Q: The target is an ArsC family transcriptional regulator from Leptospiraceae, with this sequence: MNLQIFGRKNCSDSKKAEMFFKERRIPFQLINLAEKPMSKGELQSVLRTVTADELVDTESKVYKEKQLAYLQFDKIDYLIQYPGLMKSPVVRDRNRSTVGYKPEVWKQWIAEEKK

The starting design is a 65-residue minibinder: QNEFGYFDDLIENAEYYASFITLEEVREFRRRFEQDEDFSPEERRKLRRFYDLLERETEEYERNQ

In silico complex, binder last:
Amino acid sequence: MNLQIFGRKNCSDSKKAEMFFKERRIPFQLINLAEKPMSKGELQSVLRTVTADELVDTESKVYKEKQLAYLQFDKIDYLIQYPGLMKSPVVRDRNRSTVGYKPEVWKQWIAEEKK
Amino acid sequence: QNEFGYFDDLIENAEYYASFITLEEVREFRRRFEQDEDFSPEERRKLRRFYDLLERETEEYERNQ
Repeated sequence: MNLQIFGRKNCSDSKKAEMFFKERRIPFQLINLAEKPMSKGELQSVLRTVTADELVDTESKVYKEKQLAYLQFDKIDYLIQYPGLMKSPVVRDRNRSTVGYKPEVWKQWIAEEKK
Repeated sequence: QNEFGYFDDLIENAEYYASFITLEEVREFRRRFEQDEDFSPEERRKLRRFYDLLERETEEYERNQ
């Protein structure tokens, strides 16, 4: 496995993801989205398995302040331009990714690696 | 050579995790861990120590909020 966790310091789900993989002794790179926003290339990789709709945080300050619920907007451009719009954590393993806390998916990934 | 380095890190930082996780969530994590058959006896011993610490720290954190 080659794991990155794109998380935030004040995000419970990001911390739960860290605990999940540490408990199973699986190494990962922790990337703090507040300090190092996802690059366009990283975003394109994540979008292979998740949708831009899944990545947009409708509870974020950016989403509410810009009234994005009422606009048509390029989700990819906005996720790049406004990193605060992106949900956390995003967990990436090579060409597969999850958004949010998904321990059942991660358990399945680990089981597939043992085969 | 420190194949338990992640467990030692969890144990040393239990107070940190306690500030982000509720007591109910700690109990769910413990239950998931205990039901998982893939852990060796040594891994179970270290993880039980971690969850004992985490539960205690989480109770104290919630009491002090």

Where does it sit on the target?

A: Mainly along a helix bearing the target's K15, K16, M19, K22, E23 and R24, reaching the loop at R25 and a patch around Y101 and E104. All structures and outcomes here are computed, not measured.

Q: How would binding shift if the first step changed the binder's E to P at position 3?

A: It would probably strengthen. This loop residue gives up a salt bridge to the target's R25 but keeps its backbone hydrogen bond there. Proline's rigidity may steady that bond. The variant becomes the running best.

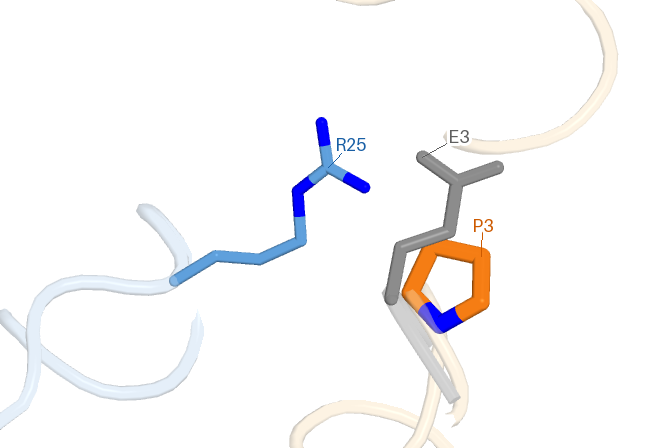
E to P at position 3 beside the target's R25, with the old side chain gray, the new one orange and target residues blue. Only one of the repeated predictions is pictured each time, with dashes for its possible hydrogen bonds; the text counts only contacts that most of the models share.

Q: Which better describes F to Y at position 29: stronger than the running best, or weaker?

A: Far weaker, by prediction. F29, in helix 2, rests against the target's K16, M19 and Y101, while the variant cannot be placed reliably. The added hydroxyl may lack room. F29 stays.

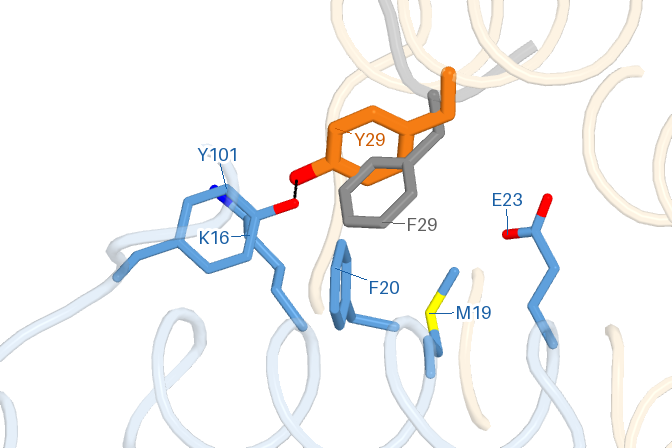
F to Y at position 29, with the target's K16, M19, F20, E23 and Y101.

Q: Is the binder stronger or weaker with E to R at position 25, R to M at 32 and L to V at 47?

A: Much weaker in the model, so all are dropped. In the running best, E25 forms a salt bridge with the target's K16, R32 hydrogen-bonds to its Y101, and L47 touches its E23. The variant has no dependable pose. Arginine might repel K16, but no replacement can be blamed alone.

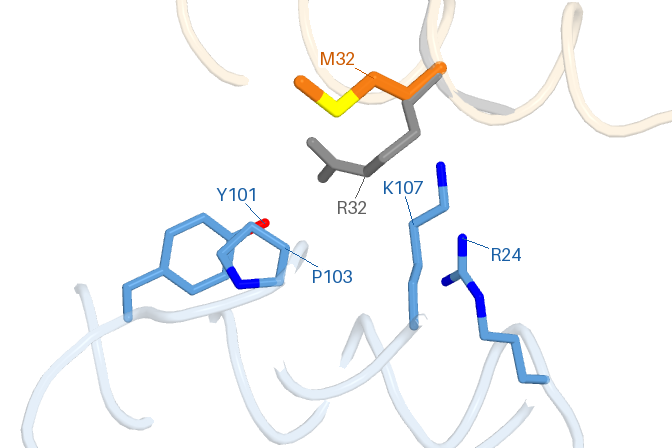
R to M at position 32, laid onto the earlier pose, with the target's R24, Y101, P103 and K107.

Q: What would Y to H at position 6 do to binding?

A: It would likely weaken it. Y6, in helix 1, lies across the target's K22, R25, I26 and P27. Histidine keeps R25 and hydrogen-bonds to the K22 backbone, but covers less, and the binder's R32 loses its bond to Y101. A less polar side chain may suit this surface better. Y6 stays.

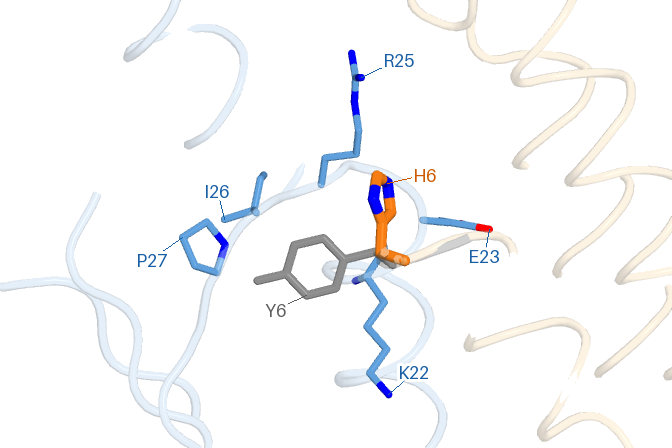
Y to H at position 6, with the target's K22, E23, R25, I26 and P27.

Q: Does F to Y at position 4 make a stronger binder or a weaker one?

A: A stronger one is predicted, and Y4 is carried forward. Either loop residue only grazes the target's R25, so local contacts don't explain the gain. Among shifts elsewhere, the binder's Y16 picks up a hydrogen bond to the target's E18.

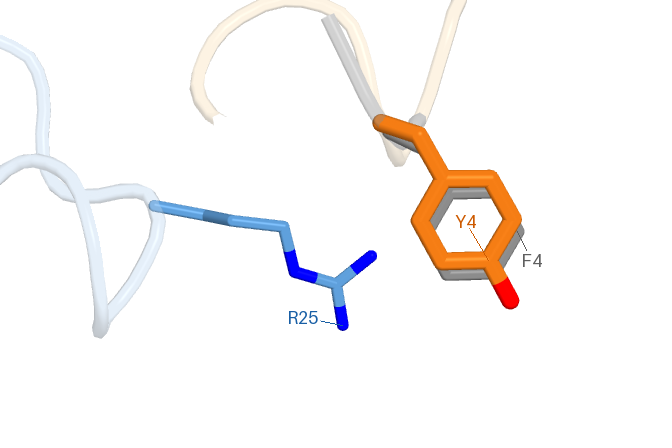
F to Y at position 4, near the target's R25.

Q: Is F to L at position 29 stronger or weaker than the running best?

A: Stronger, as modelled, and L29 is kept. Phenylalanine at this stage touches the target's K16, M19, F20, E23 and Y101, and leucine only K16. However, the binder's L10, Y17 and F20 gain contact with the target's E23, K15 and K9, respectively. The smaller side chain may let helix 1 settle closer.

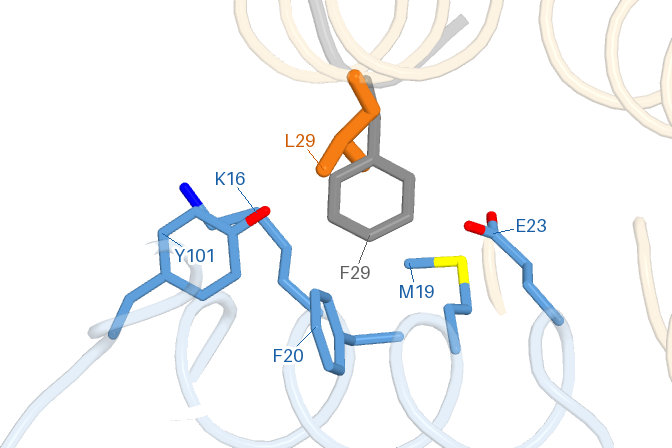
F to L at position 29, with the target's K16, M19, F20, E23 and Y101.

Q: How would binding respond to Y to M at position 4, Y to S at 6 and Y to H at 17?

A: It would likely weaken. M4 gains packing and a backbone hydrogen bond with the target's F28, but S6 merely brushes K22, abandoning R25 and P27. H17 holds the target's M19 and K22 while losing K15. Lost packing may outweigh the gain, though the effects cannot be separated. None is kept.

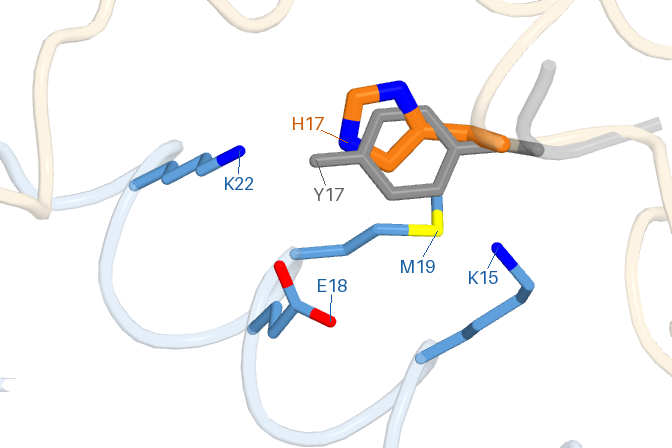
Y to H at position 17, with the target's K15, E18, M19 and K22.

Q: Which fits L to F at position 47, stronger or weaker?

A: Far weaker, according to the prediction. Both side chains reach the target's E23 from helix 3, but the binder's F7 loses its hold on E23 and R25. The ring may crowd F7 aside. L47 stays.

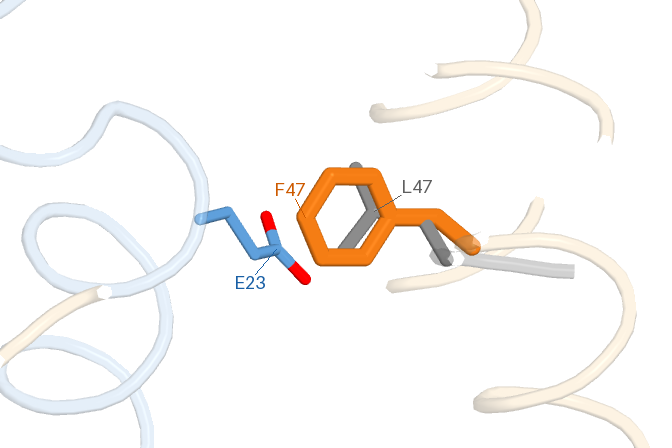
L to F at position 47, beside the target's E23.

Q: Is the variant with F to S at position 39 stronger or weaker?

A: It is expected to be much weaker. F39 leans from a loop onto the target's R24, whereas serine makes no lasting contact. The ring probably supplies nonpolar surface that a short, polar side chain cannot. F39 stays.

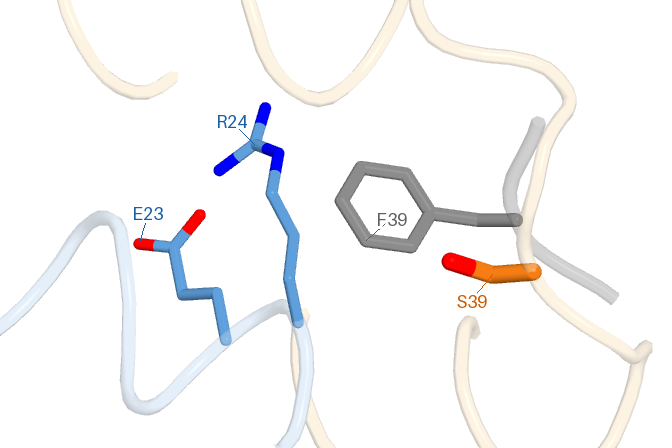
F to S at position 39, with the target's E23 and R24.

Q: How would binding move with L to F at position 10, R to Y at 32 and F to H at 39?

A: It would likely weaken sharply. F10 retains the target's M19, K22 and E23. Y32 trades a salt bridge with the target's E104 for a hydrogen bond and packing around it, and H39 touches E23 instead of R24. The binder's D9 also loses its salt bridge to K22. The cause isn't isolated, and the running best stands.

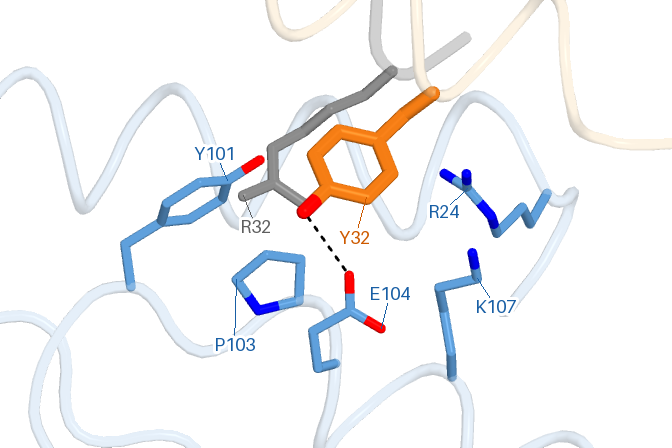
R to Y at position 32, with the target's R24, Y101, P103, E104 and K107.

Q: Does a step combining Y to K at position 6, F to E at 7 and L to Y at 10 give a stronger binder or a weaker one?

A: A weaker one in the model, so it is set aside. The original residues cover the target's M19, K22, E23, R25 and P27. K6 and E7 find no stable partner, and Y10 holds only K22. Together, the replacements seem to strip helix 1 of a useful hydrophobic face.

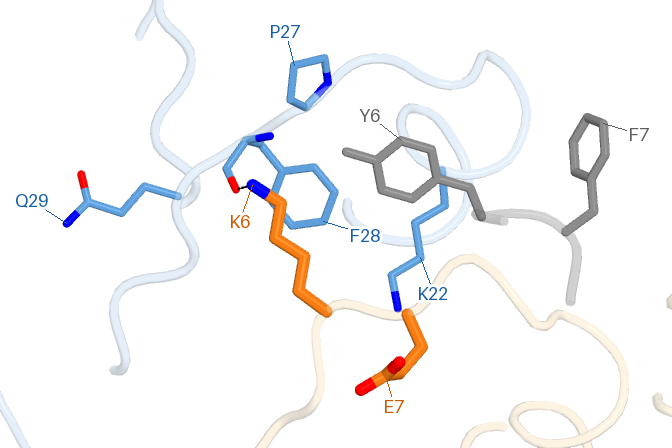
Y to K at position 6 and F to E at 7, with the old binder laid onto the new pose beside the target's K22, P27, F28 and Q29.

Q: Is L to W at position 29 stronger or weaker than the running best?

A: Far weaker, as computed. Tryptophan reaches the target's M19 and Y101 as well as K16, but the binder's I21 leaves M19 and its R32 loses the salt bridge to E104. With leucine ahead of phenylalanine, and tyrosine and tryptophan far behind, space here appears limited. L29 stays.

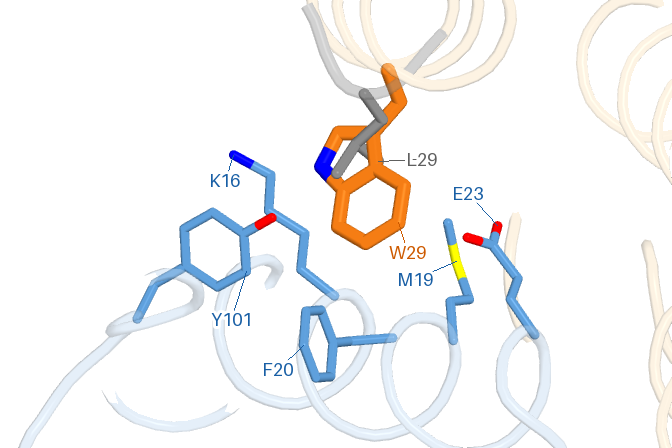
L to W at position 29, with the target's K16, M19, F20, E23 and Y101.

Q: How would binding shift with T to S at position 22?

A: It would probably not shift. Neither side chain engages the target steadily from this binder loop, and T22 is retained.

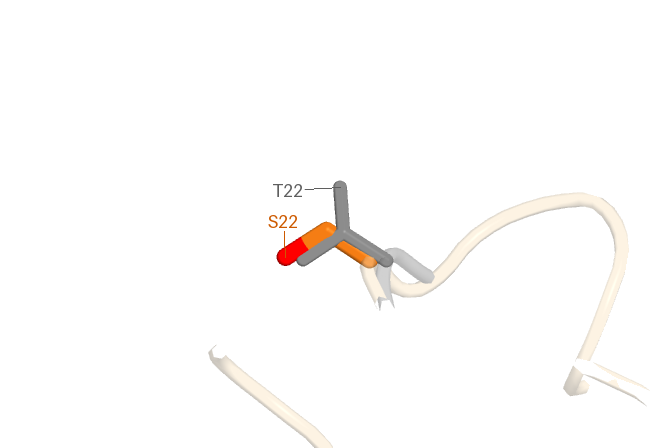
T to S at position 22, with no target residue close enough to draw.

Q: Which describes F to I at position 7, D to N at 9 and Q to A at 35: stronger or weaker?

A: Stronger, by prediction, and this becomes the running best. I7 preserves the packing against the target's E23 and R25, and N9 replaces a salt bridge to its K22 with a hydrogen bond. Position 35, in helix 2, has no persistent target contact either way. Alanine generally favors helices, but the contacts don't reveal which replacement helps.

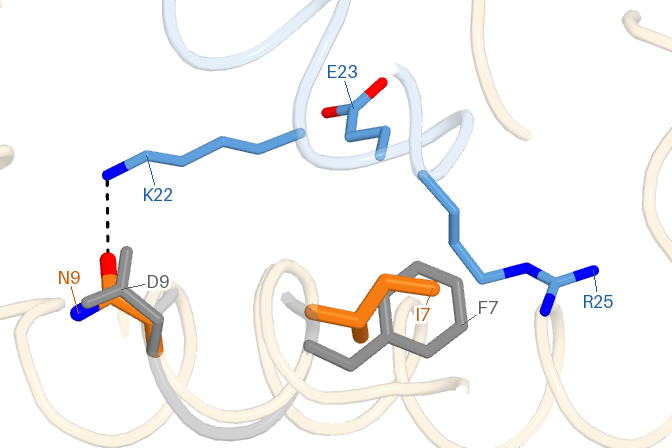
F to I at position 7 and D to N at 9, with the target's K22, E23 and R25.

Q: Is Y to V at position 6 stronger or weaker than that?

A: Neither; predicted binding is about on par. Valine keeps the target's K22 but not R25 or P27. Elsewhere, the binder's L10 leaves the target's M19 while its Y16 gains a hydrogen bond to K15, among other shifts that may cancel out. Y6 stays.

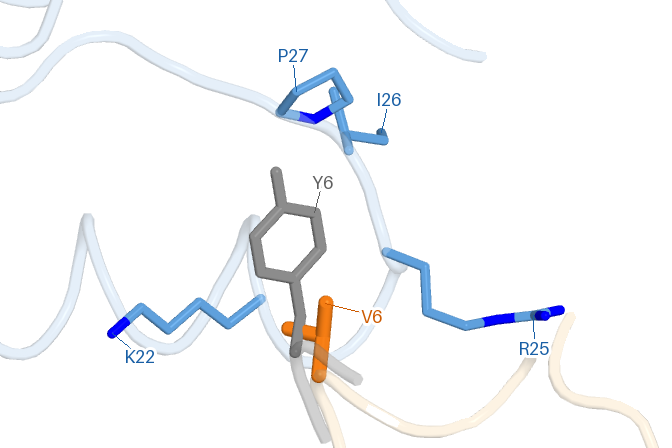
Y to V at position 6, with the target's K22, R25, I26 and P27.

Q: What would happen to binding with Y to M at position 6?

A: It would probably hold level, so Y6 remains. Methionine covers the target's K22, R25 and P27, as tyrosine does, and adds I26 and F28. Given valine and histidine, hydrophobic character seems to matter more here than reach.

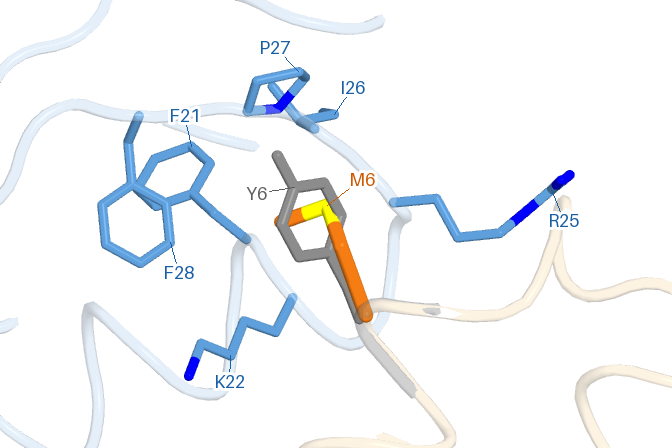
Y to M at position 6, with the target's F21, K22, R25, I26, P27 and F28.

Q: Which design comes out best overall?

A: The one carrying P3, Y4, I7, N9, L29 and A35. It is predicted to bind far better than the start, with a confidently modelled interface. Its sequence is: QNPYGYIDNLIENAEYYASFITLEEVRELRRRFEADEDFSPEERRKLRRFYDLLERETEEYERNQ

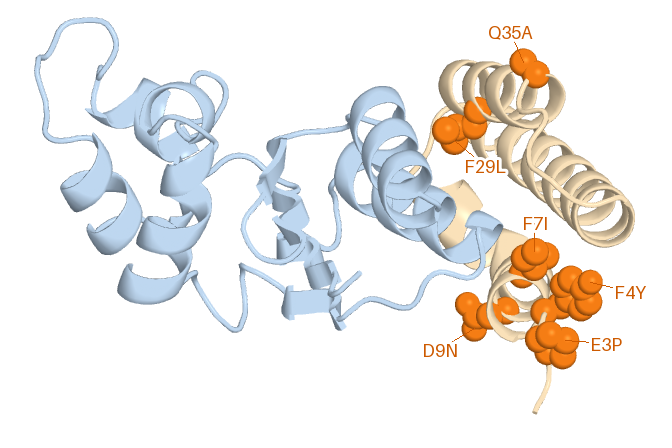
The final complex, with the target pale blue, the binder pale orange and side chains that differ from the start as orange spheres.

Q: What does this target want from a binder?

A: The predictions favor hydrophobic packing, even on this highly charged site, whose long side chains offer nonpolar stems. The binder's Y6, I7, L10, Y17, F39 and L47 cover the stretch from the target's M19 to P27. Polar partners surround them: the binder's E25, D36, E43 and R32 pair with the target's K16, R24, R25 and E104, respectively, while N9 and Y17 hydrogen-bond to its K22. No step tests those pairings singly.

They also favor proline at binder position 3, tyrosine at 4 and leucine at 29, while position 6 accepts tyrosine, valine or methionine. They count against tyrosine or tryptophan at 29, phenylalanine at 47, serine at 39, histidine at 6 and, less certainly, charges at 6 and 7. A side chain that fits without disturbing its neighbors appears to be worth more than one that simply touches more of the target.